Q: The target is a DUF1491 family protein, with this sequence: MNVRITTEFWISAYRKRLQLLEIPAFVVKKGDDTAGSILIKLNRLDGNAELFHRTLNENFDREWTLFSAASETEIDNTITQQLKFDADLWVLEVEDKNGRHLLDDKSLNA

The starting antibody Fv, numbered sequentially along each chain (H: for heavy, L: for light, no prefix for the target), is: VH: EVQLQQSGAELVKPGASVKLSCKASGYFFLFDAMHWVKQRPGRGLEWIGRIQLHNGKTKYNLKFKSKATLTVDKPSSTAYMQLSSLTSEDSAVYYCAREHNSDRPPFDYWGQGTTLTVSS VL: QAVVTQESALTTSPGETVTLTCRSSTGAITDKNIVNWVQEKPRHLFTGLIGGDNYRIPGVPARFSGSLIGNKAALTITGAQTEDEAIYFCALLTRKGIVFGGGTKLTVL

A model of the two together, with the target as the first chain:
């Protein structure tokens, strides 16, 4: 059984990376510290947003995948729907007009 | 409440095709992946494949790659598995099973199973 | 093709601790592998129990836990109860797909 880093540690590392580039990030909803799933909302600050989640790739390793790009209202509705059914879910909002979400940084893979 | 409702039992002839369904309710299913599993008496469980529900991306057990096709109908929250070129070896109970949020351990909730009988 | 082997049957009593194991024919099960545990009760009633990193699926009693023991994955039931009588499957997640063990029938007398 592989010991993976906790969700809380991943969140802390991710937020630190964003902080170093002065990209605002907010914990909208805290989830389960150990194994909670994570949604990342990238707010483009123009009324549009992108929603990312982790999926399992061909090797059953976690990778970040774009779920949807839509209006911020549509993205927020999707988040609200999922929160009804997953109390352990983390939701973070990252604000950047240039779309720097840093989820393609492989040093954050866990 | 999470529910995976599978289609009813099927009796089909060798050489035919069949399409089995798995309708999700009680949750927002597009963040999930769906797995399909075959069970024959005395032979345990065989993993058939996985489909990522929001984008249709699949991975198959090589044994089933030419046998099974996994699809999804997003508006109806229904996953499908088509089995082709049926033989008596395809007679089994088939299950759908959920992988919550596509990053949690698979198989947390299961459908009730669909019995497929292939006979001449 | 990997073969995953489990005890065919185990017997325990209420209140006892019992451990079920899961072994791969292709080598040791290591921390690079993900092993899931599933329970089958009569009438094809399947439910998930434990995933990788000892993740207990919501609603699963705390008496169920997963671990690695030597070259094998293990499911431990601490303080078995009569309702734990069932068939238990492990599932090994590999790069080529998912492989189920043959299942262990647990009897609780």
């Amino acid at each position: 059984m592989n010991v993976r880093i906790t969700t809380e540690f991943w969140i802390s590392a991710y937020r630190k990376r964003l902080q170093l580039l002065e990209i605002p990030a907010f914990v909208v909803k805290k989830g389960d510290d150990t194994a909670g799933s994570i949604l990342i909302k990238l707010n483009r600050l123009d009324g549009n947003a992108e929603l990312f989640h982790r999926t399992l790739n061909e090797n059953f390793d976690r990778e970040w995948t774009l779920f949807s790009a839509a209006s911020e209202t549509e993205i927020d509705n999707t988040i609200t729907q999922q929160l009804k059914f997953d109390a352990d879910l983390w939701v973070l909002e990252v604000e950047d007009k240039n779309g720097r979400h840093l989820l393609d940084d492989k040093s954050l893979n866990a | 409440e999470v529910q995976l409702q599978q289609s009813g039992a099927e009796l089909v002839k060798p050489g035919a095709s069949v399409k089995l369904s798995c309708k999700a309710s009680g949750y927002f299913f597009l963040f999930d992946a769906m797995h399909w599993v075959k069970q024959r008496p005395g032979r345990g469980l065989e993993w058939i494949g996985r489909i990522q529900l929001h984008n249709g991306k699949t991975k198959y057990n090589l044994k089933f790659k030419s046998k099974a096709t996994l699809t999804v109908d997003k508006p109806s929250s229904t996953a499908y598995m088509q089995l082709s070129s049926l033989t008596s070896e395809d007679s089994a109970v088939y299950y759908c099973a959920r992988e919550h949020n596509s990053d949690r351990p698979p198989f947390d909730y299961w459908g009730q199973g669909t019995t497929l009988t292939v006979s001449s | 093709q990997a073969v995953v082997t489990q005890e065919s049957a185990l017997t325990t009593s209420p209140g006892e601790t019992v451990t079920l194991t899961c072994r791969s024919s292709t080598g040791a099960i290591t921390d690079k592998n993900i092993v899931n545990w599933v329970q089958e009760k009569p009438r094809h009633l399947f439910t998930g129990l434990i995933g990788g990193d000892n993740y207990r699926i919501p609603g699963v009693p705390a008496r169920f836990s997963g671990s690695l023991i030597g070259n094998k994955a293990a499911l431990t039931i601490t303080g078995a109860q009569t309702e734990d009588e069932a068939i238990y499957f492990c599932a090994l997640l590999t790069r080529k797909g998912i492989v189920f063990g043959g299942g262990t029938k647990l009897t609780v007398l």

A: All the structures and binding changes here are computed predictions, not experimental observations.

Q: In the first step, is predicted binding better after L:R95V, or not?

A: Not better; it's about unchanged. In CDR-L3, the arginine rests against the target's N59, while the shorter valine only grazes E58 and N59. That contact seems to count for little. The starting design remains the running best.

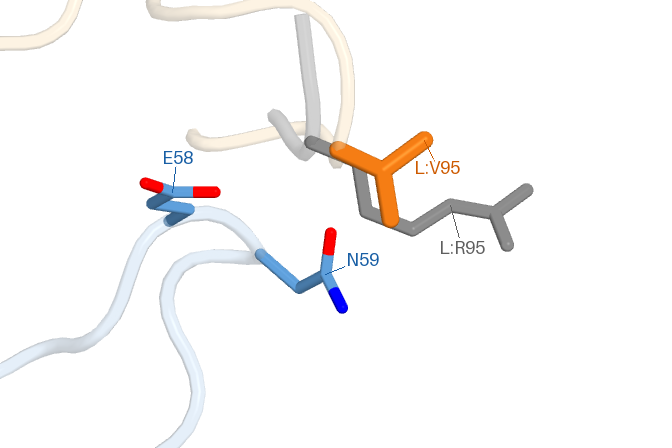
L:R95V is shown near E58 and N59, with the old side chain gray, the new one orange and the target's residues blue. The close-ups each come from a single predicted structure, whose polar contacts are dashed; the text goes by what most predictions agree on, which may be fewer bonds.

Q: Is the L:L93H variant expected to keep, gain or lose binding?

A: It's likely to keep it. Leucine and histidine both lie against F60 from this CDR-L3 position. Elsewhere, H:R50 and H:Q52 gain hydrogen bonds to T55, while H:R104 comes near the similarly charged R4. These shifts bring no net advantage, so the leucine stays.

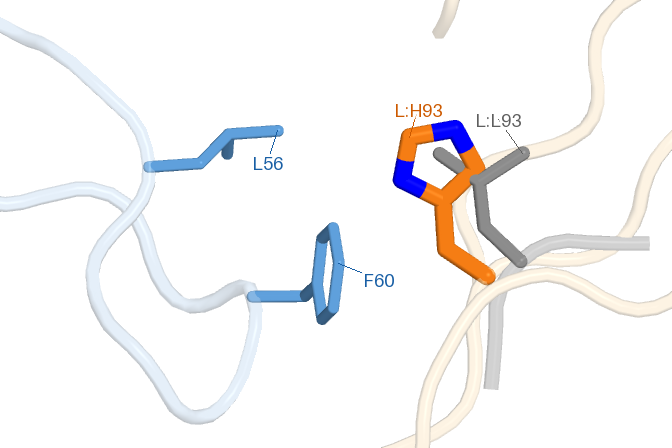
L:L93H is shown with the target's L56 and F60.

Q: Is L:G51A predicted to bind more strongly?

A: No, it appears comparable. This framework position makes no lasting contact with the target as glycine or alanine. The added methyl group seems tolerated, but isn't carried forward.

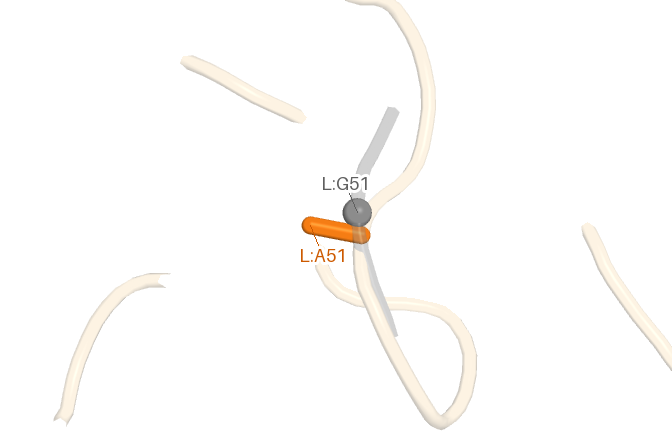
L:G51A is shown, with no target residue near enough to draw.

Q: Is the H:F31M version a better predicted binder than the running best?

A: No, they're on par. This CDR-H1 phenylalanine nestles among L39, L51, H53, F67, T78 and Q82. Methionine keeps L39, L51, F67 and Q82, which suggests that a flexible nonpolar side chain can cover this largely hydrophobic patch about as well as a ring. Phenylalanine stays.

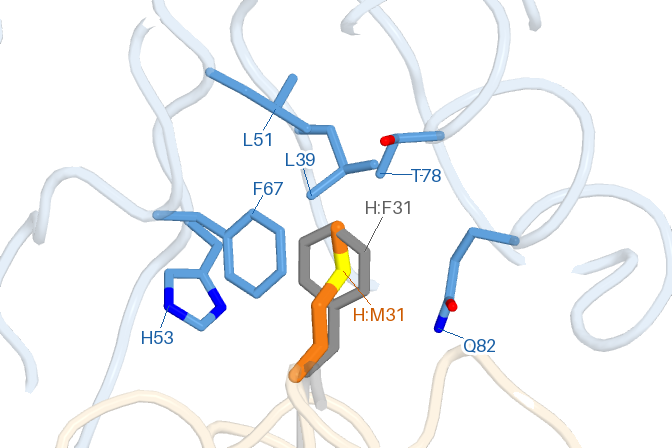
H:F31M is shown among the target's L39, L51, H53, F67, T78 and Q82.

Q: Should I expect H:E99L to leave binding intact, or change it?

A: Expect it to stay intact. Either residue at this CDR-H3 position only brushes L56. H:R50 and H:Q52 gain hydrogen bonds to the backbones of N57 and L56 respectively, and H:N101 meets T55. However, H:F31 and H:H54 lose their interactions with H53, and L:D53 leaves R4. The gains and losses may cancel, and the change isn't kept.

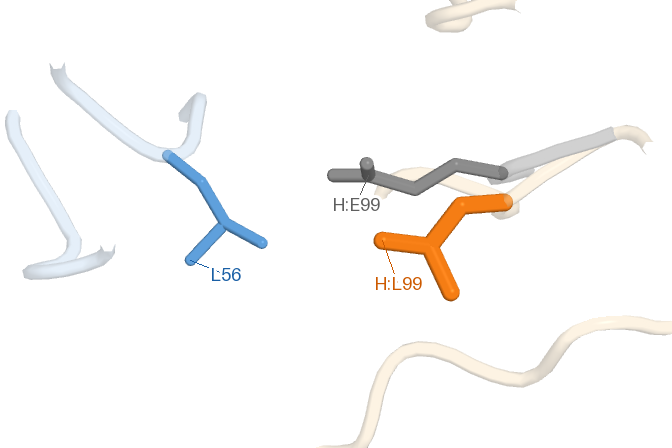
H:E99L is shown beside the target's L56.

Q: Which better describes H:Y27P in the predictions: a stronger binder than the running best, or a weaker one?

A: Neither; it's predicted to bind equivalently. Proline preserves the contact that this CDR-H1 tyrosine makes with F85, so an aromatic ring seems unnecessary. Nearby, H:L30 gains Q82, while H:F28 loses F67 and T78, and H:F31 loses L51. Tyrosine stays.

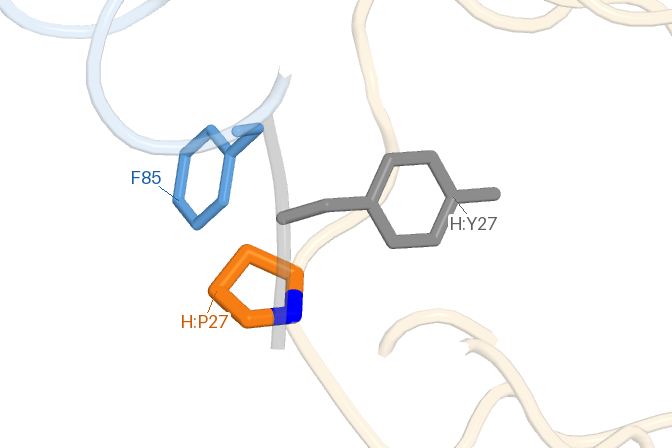
H:Y27P is shown beside the target's F85.

Q: Is predicted binding better after L:D53R, or not?

A: Not better; it's much the same. The CDR-L2 aspartate sits against R4, whereas arginine only skims N2 and R4. Meanwhile, H:S102 meets L56, and H:R104 gains a hydrogen bond to the A35 backbone and a salt bridge with D88. Those may compensate for the looser contact, but the running best stands.

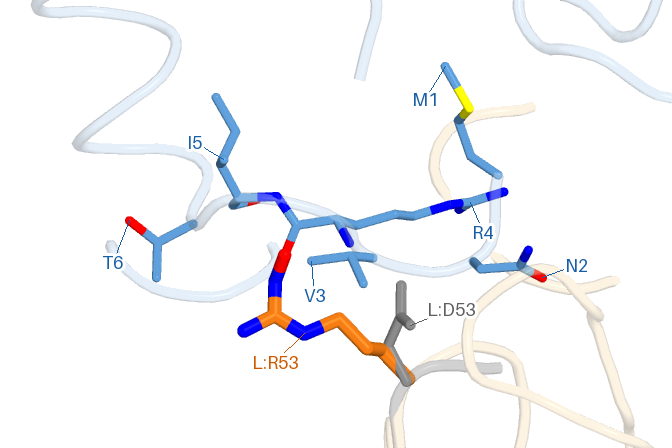
L:D53R is shown with the target's M1 through T6.

Q: Is L:G51S expected to keep, gain or lose binding?

A: It's likely to keep it. Serine, like glycine and alanine at this framework site, has no stable target contact. L:D31 loses its contact with N2 at no apparent cost. Glycine stays.

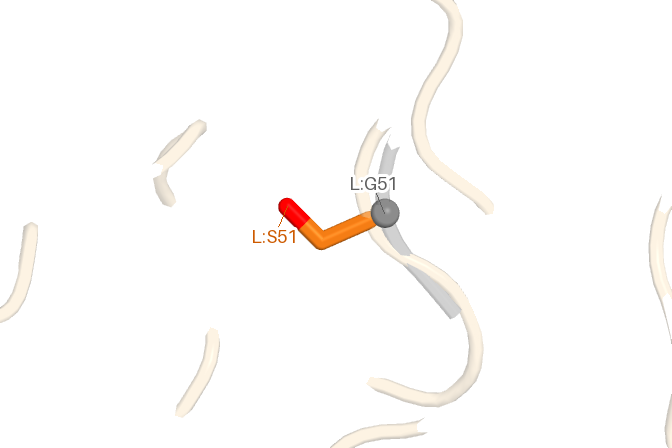
L:G51S is shown, with no target residue within drawing range.

Q: Is L:N33S predicted to bind more strongly?

A: No, it appears comparable. Neither side chain engages the target consistently from this CDR-L1 position, so exchanging small polar residues probably matters little. The starting design is still the running best.

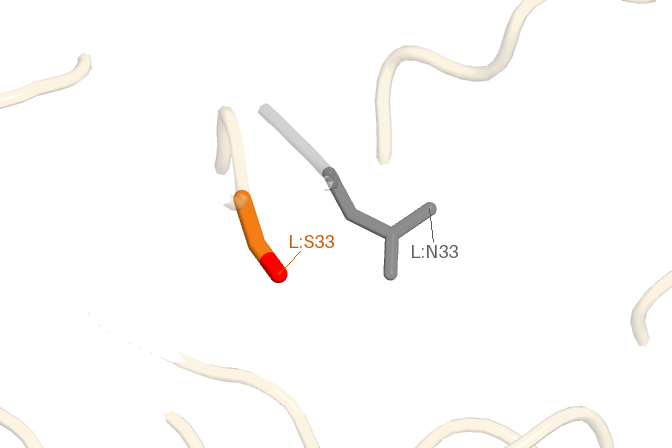
L:N33S is shown, with no target residue close enough to include.

Q: Is the H:D103E version a better predicted binder than the running best?

A: Yes, it's predicted to be the better binder. This CDR-H3 residue keeps its salt bridge with R54, and its backbone gains a hydrogen bond to R62. Its neighbours H:N101 and H:S102 gain hydrogen bonds to the backbones of A35 and R54 respectively, and H:H54 settles against H53.

Glutamate carries the same charge one methylene farther out. That reach may let the loop hold R54 while sitting better against the target's backbone. H:D103E joins the running best.

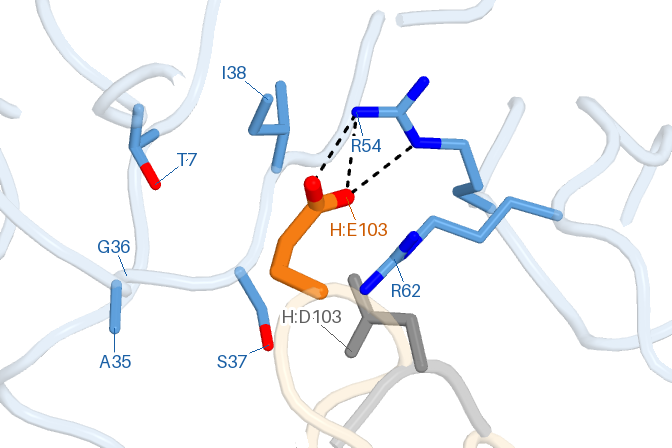
H:D103E is shown with the old binder laid onto the new pose, near target residues including A35, S37, R54 and R62.

Q: On that background, should I expect L:L93F to leave binding intact, or change it?

A: Expect a change for the better. This CDR-L3 position contacts F60 before and after, with no new partner. A broad, nonpolar ring plausibly fits against F60 more fully than leucine does. Histidine, smaller and more polar, gives no gain on the starting design, so aromaticity alone may not suffice. L:L93F is carried forward with H:D103E.

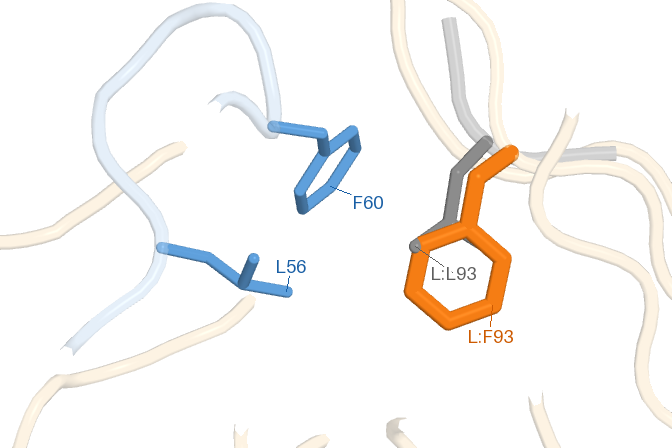
L:L93F is shown with the target's L56 and F60.

Q: Which better describes H:R104N: a stronger predicted binder than the running best, or a weaker one?

A: A weaker one, by prediction. This CDR-H3 arginine lies against R4 and A35, despite sharing R4's positive charge. Asparagine removes that repulsion but only grazes T34 and A35. The long side chain's contact seems worth more than the charge costs, and arginine stays.

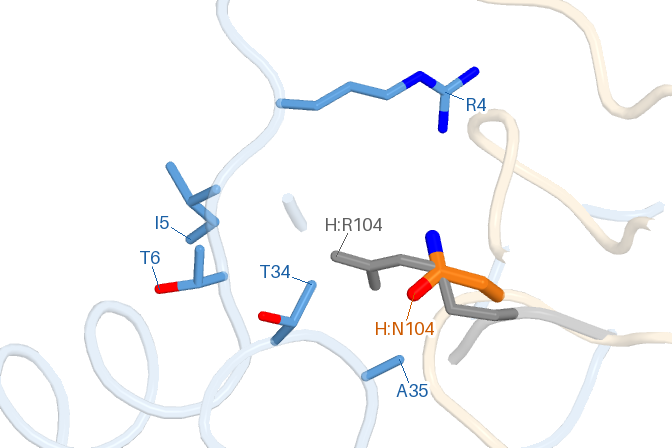
H:R104N is shown with the target's R4, I5, T6, T34 and A35.

Q: Is predicted binding better after H:R104I, or not?

A: Not. It's predicted to be worse. Isoleucine keeps contact with R4 but loses A35, and a new salt bridge between H:E103 and R62 doesn't rescue it. A shorter, branched hydrophobic residue apparently can't span the same surface as arginine. The change is dropped.

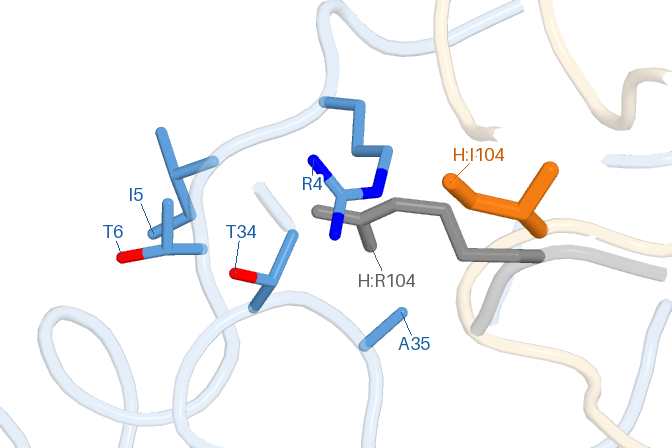
H:R104I is shown with the target's R4, I5, T6, T34 and A35.

Q: Is H:R104D expected to keep, gain or lose binding?

A: It's likely to lose some binding. Aspartate forms salt bridges with R4 and R62, but gives up arginine's close fit against R4 and A35. Together with asparagine and isoleucine, this suggests that reach matters more here than complementary charge. Salt bridges can also yield little once the charged groups pay for shedding water. Arginine stays.

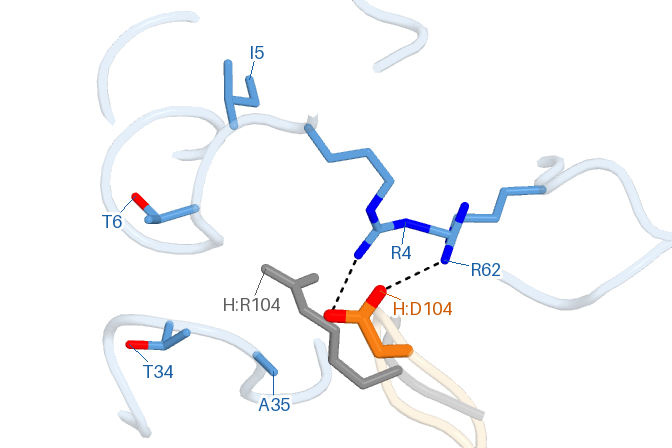
H:R104D is shown with target residues including R4, T34, A35 and R62.

Q: Is L:I98T predicted to bind more strongly?

A: No, it's predicted to bind far more weakly. The CDR-L3 isoleucine presses against F60, which the smaller, polar threonine hardly reaches. In CDR-H3, H:P105 loses L56 and H:E103 loses its backbone hydrogen bond to R62. H:N101 gains contact with S37, and H:S102 gains packing and a backbone-to-backbone hydrogen bond with R54, but these don't compensate. Lost hydrophobic cover on F60 is the likeliest cause, though the other shifts may contribute. Isoleucine stays.

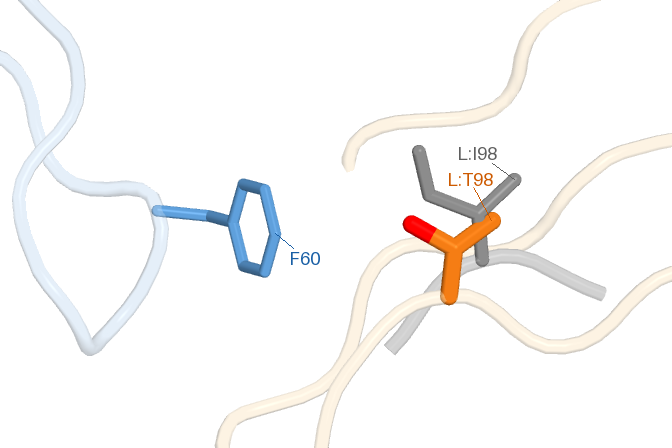
L:I98T is shown beside the target's F60.

Q: Is the L:Y55K version a better predicted binder than the running best?

A: No, it's predicted to be a poorer binder. The CDR-L2 tyrosine rests on A35, while lysine finds no lasting partner. H:E103 trades its backbone hydrogen bond to R62 for a salt bridge, and L:I34 meets M1. A flat ring probably covers the small, nonpolar A35 better than a flexible charged chain can. Tyrosine stays.

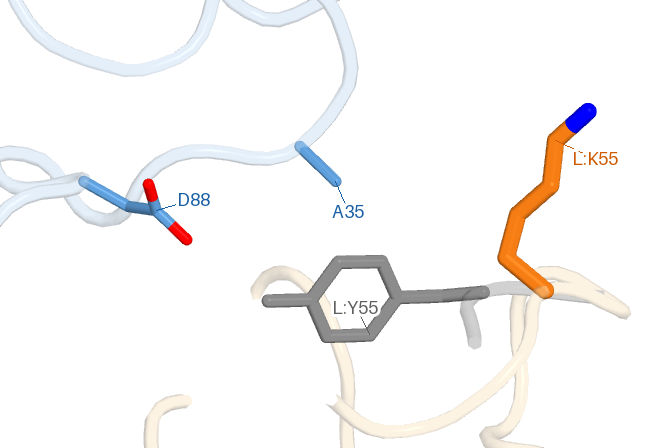
L:Y55K is shown with the target's A35 and D88.

Q: Should I expect H:P106N to leave binding intact, or change it?

A: Expect a change for the better. Neither residue makes a lasting target contact from this CDR-H3 position, and H:W47 loses its contact with F60, so the contacts don't explain the gain. Removing proline's backbone constraint might help the loop settle, but that is conjecture. H:P106N joins the running best.

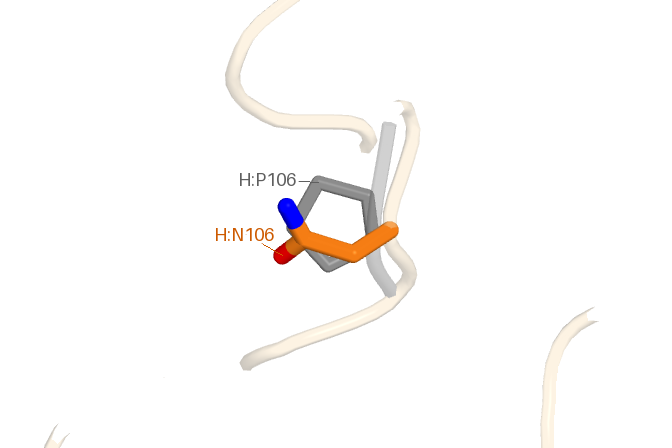
H:P106N is shown, with no target residue near enough to draw.

Q: Which design is best overall?

A: The one carrying H:D103E, L:L93F and H:P106N. It's predicted to bind far better than the starting design, and its interface is modelled with confidence.

Its sequence is: VH: EVQLQQSGAELVKPGASVKLSCKASGYFFLFDAMHWVKQRPGRGLEWIGRIQLHNGKTKYNLKFKSKATLTVDKPSSTAYMQLSSLTSEDSAVYYCAREHNSERPNFDYWGQGTTLTVSS VL: QAVVTQESALTTSPGETVTLTCRSSTGAITDKNIVNWVQEKPRHLFTGLIGGDNYRIPGVPARFSGSLIGNKAALTITGAQTEDEAIYFCALFTRKGIVFGGGTKLTVL

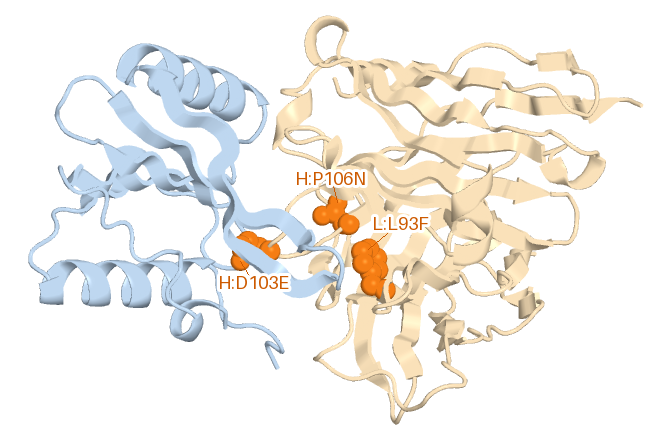
The whole final complex is shown with the target pale blue, the binder pale orange and the side chains that differ from the start as orange spheres.

Q: What does this target want from a binder?

A: The predictions favor hydrophobic cover for F60, with phenylalanine at L:93 and isoleucine at L:98. H:R50 and H:K59 also flank that ring and hydrogen-bond to the nearby target backbone. The patch around L39, L51 and F67 takes bulky nonpolar side chains from H:F28, H:L30 and H:F31, with methionine tolerated at H:31. Beside them, H:H54 hydrogen-bonds to H53.

In CDR-H3, they favor glutamate at H:103, which forms salt bridges with R4 and R54 in the final design, and a long arginine at H:104 against R4 and A35. The small polar H:N101 and H:S102 supply hydrogen bonds to the target's backbone. Asparagine is preferred to proline at H:106, for reasons that remain unclear.

They argue against shortening H:R104, even to match the target's charge, and against trading the L:Y55 ring on A35 for lysine. Above all, they disfavor a small polar residue such as threonine in place of L:I98 beside F60.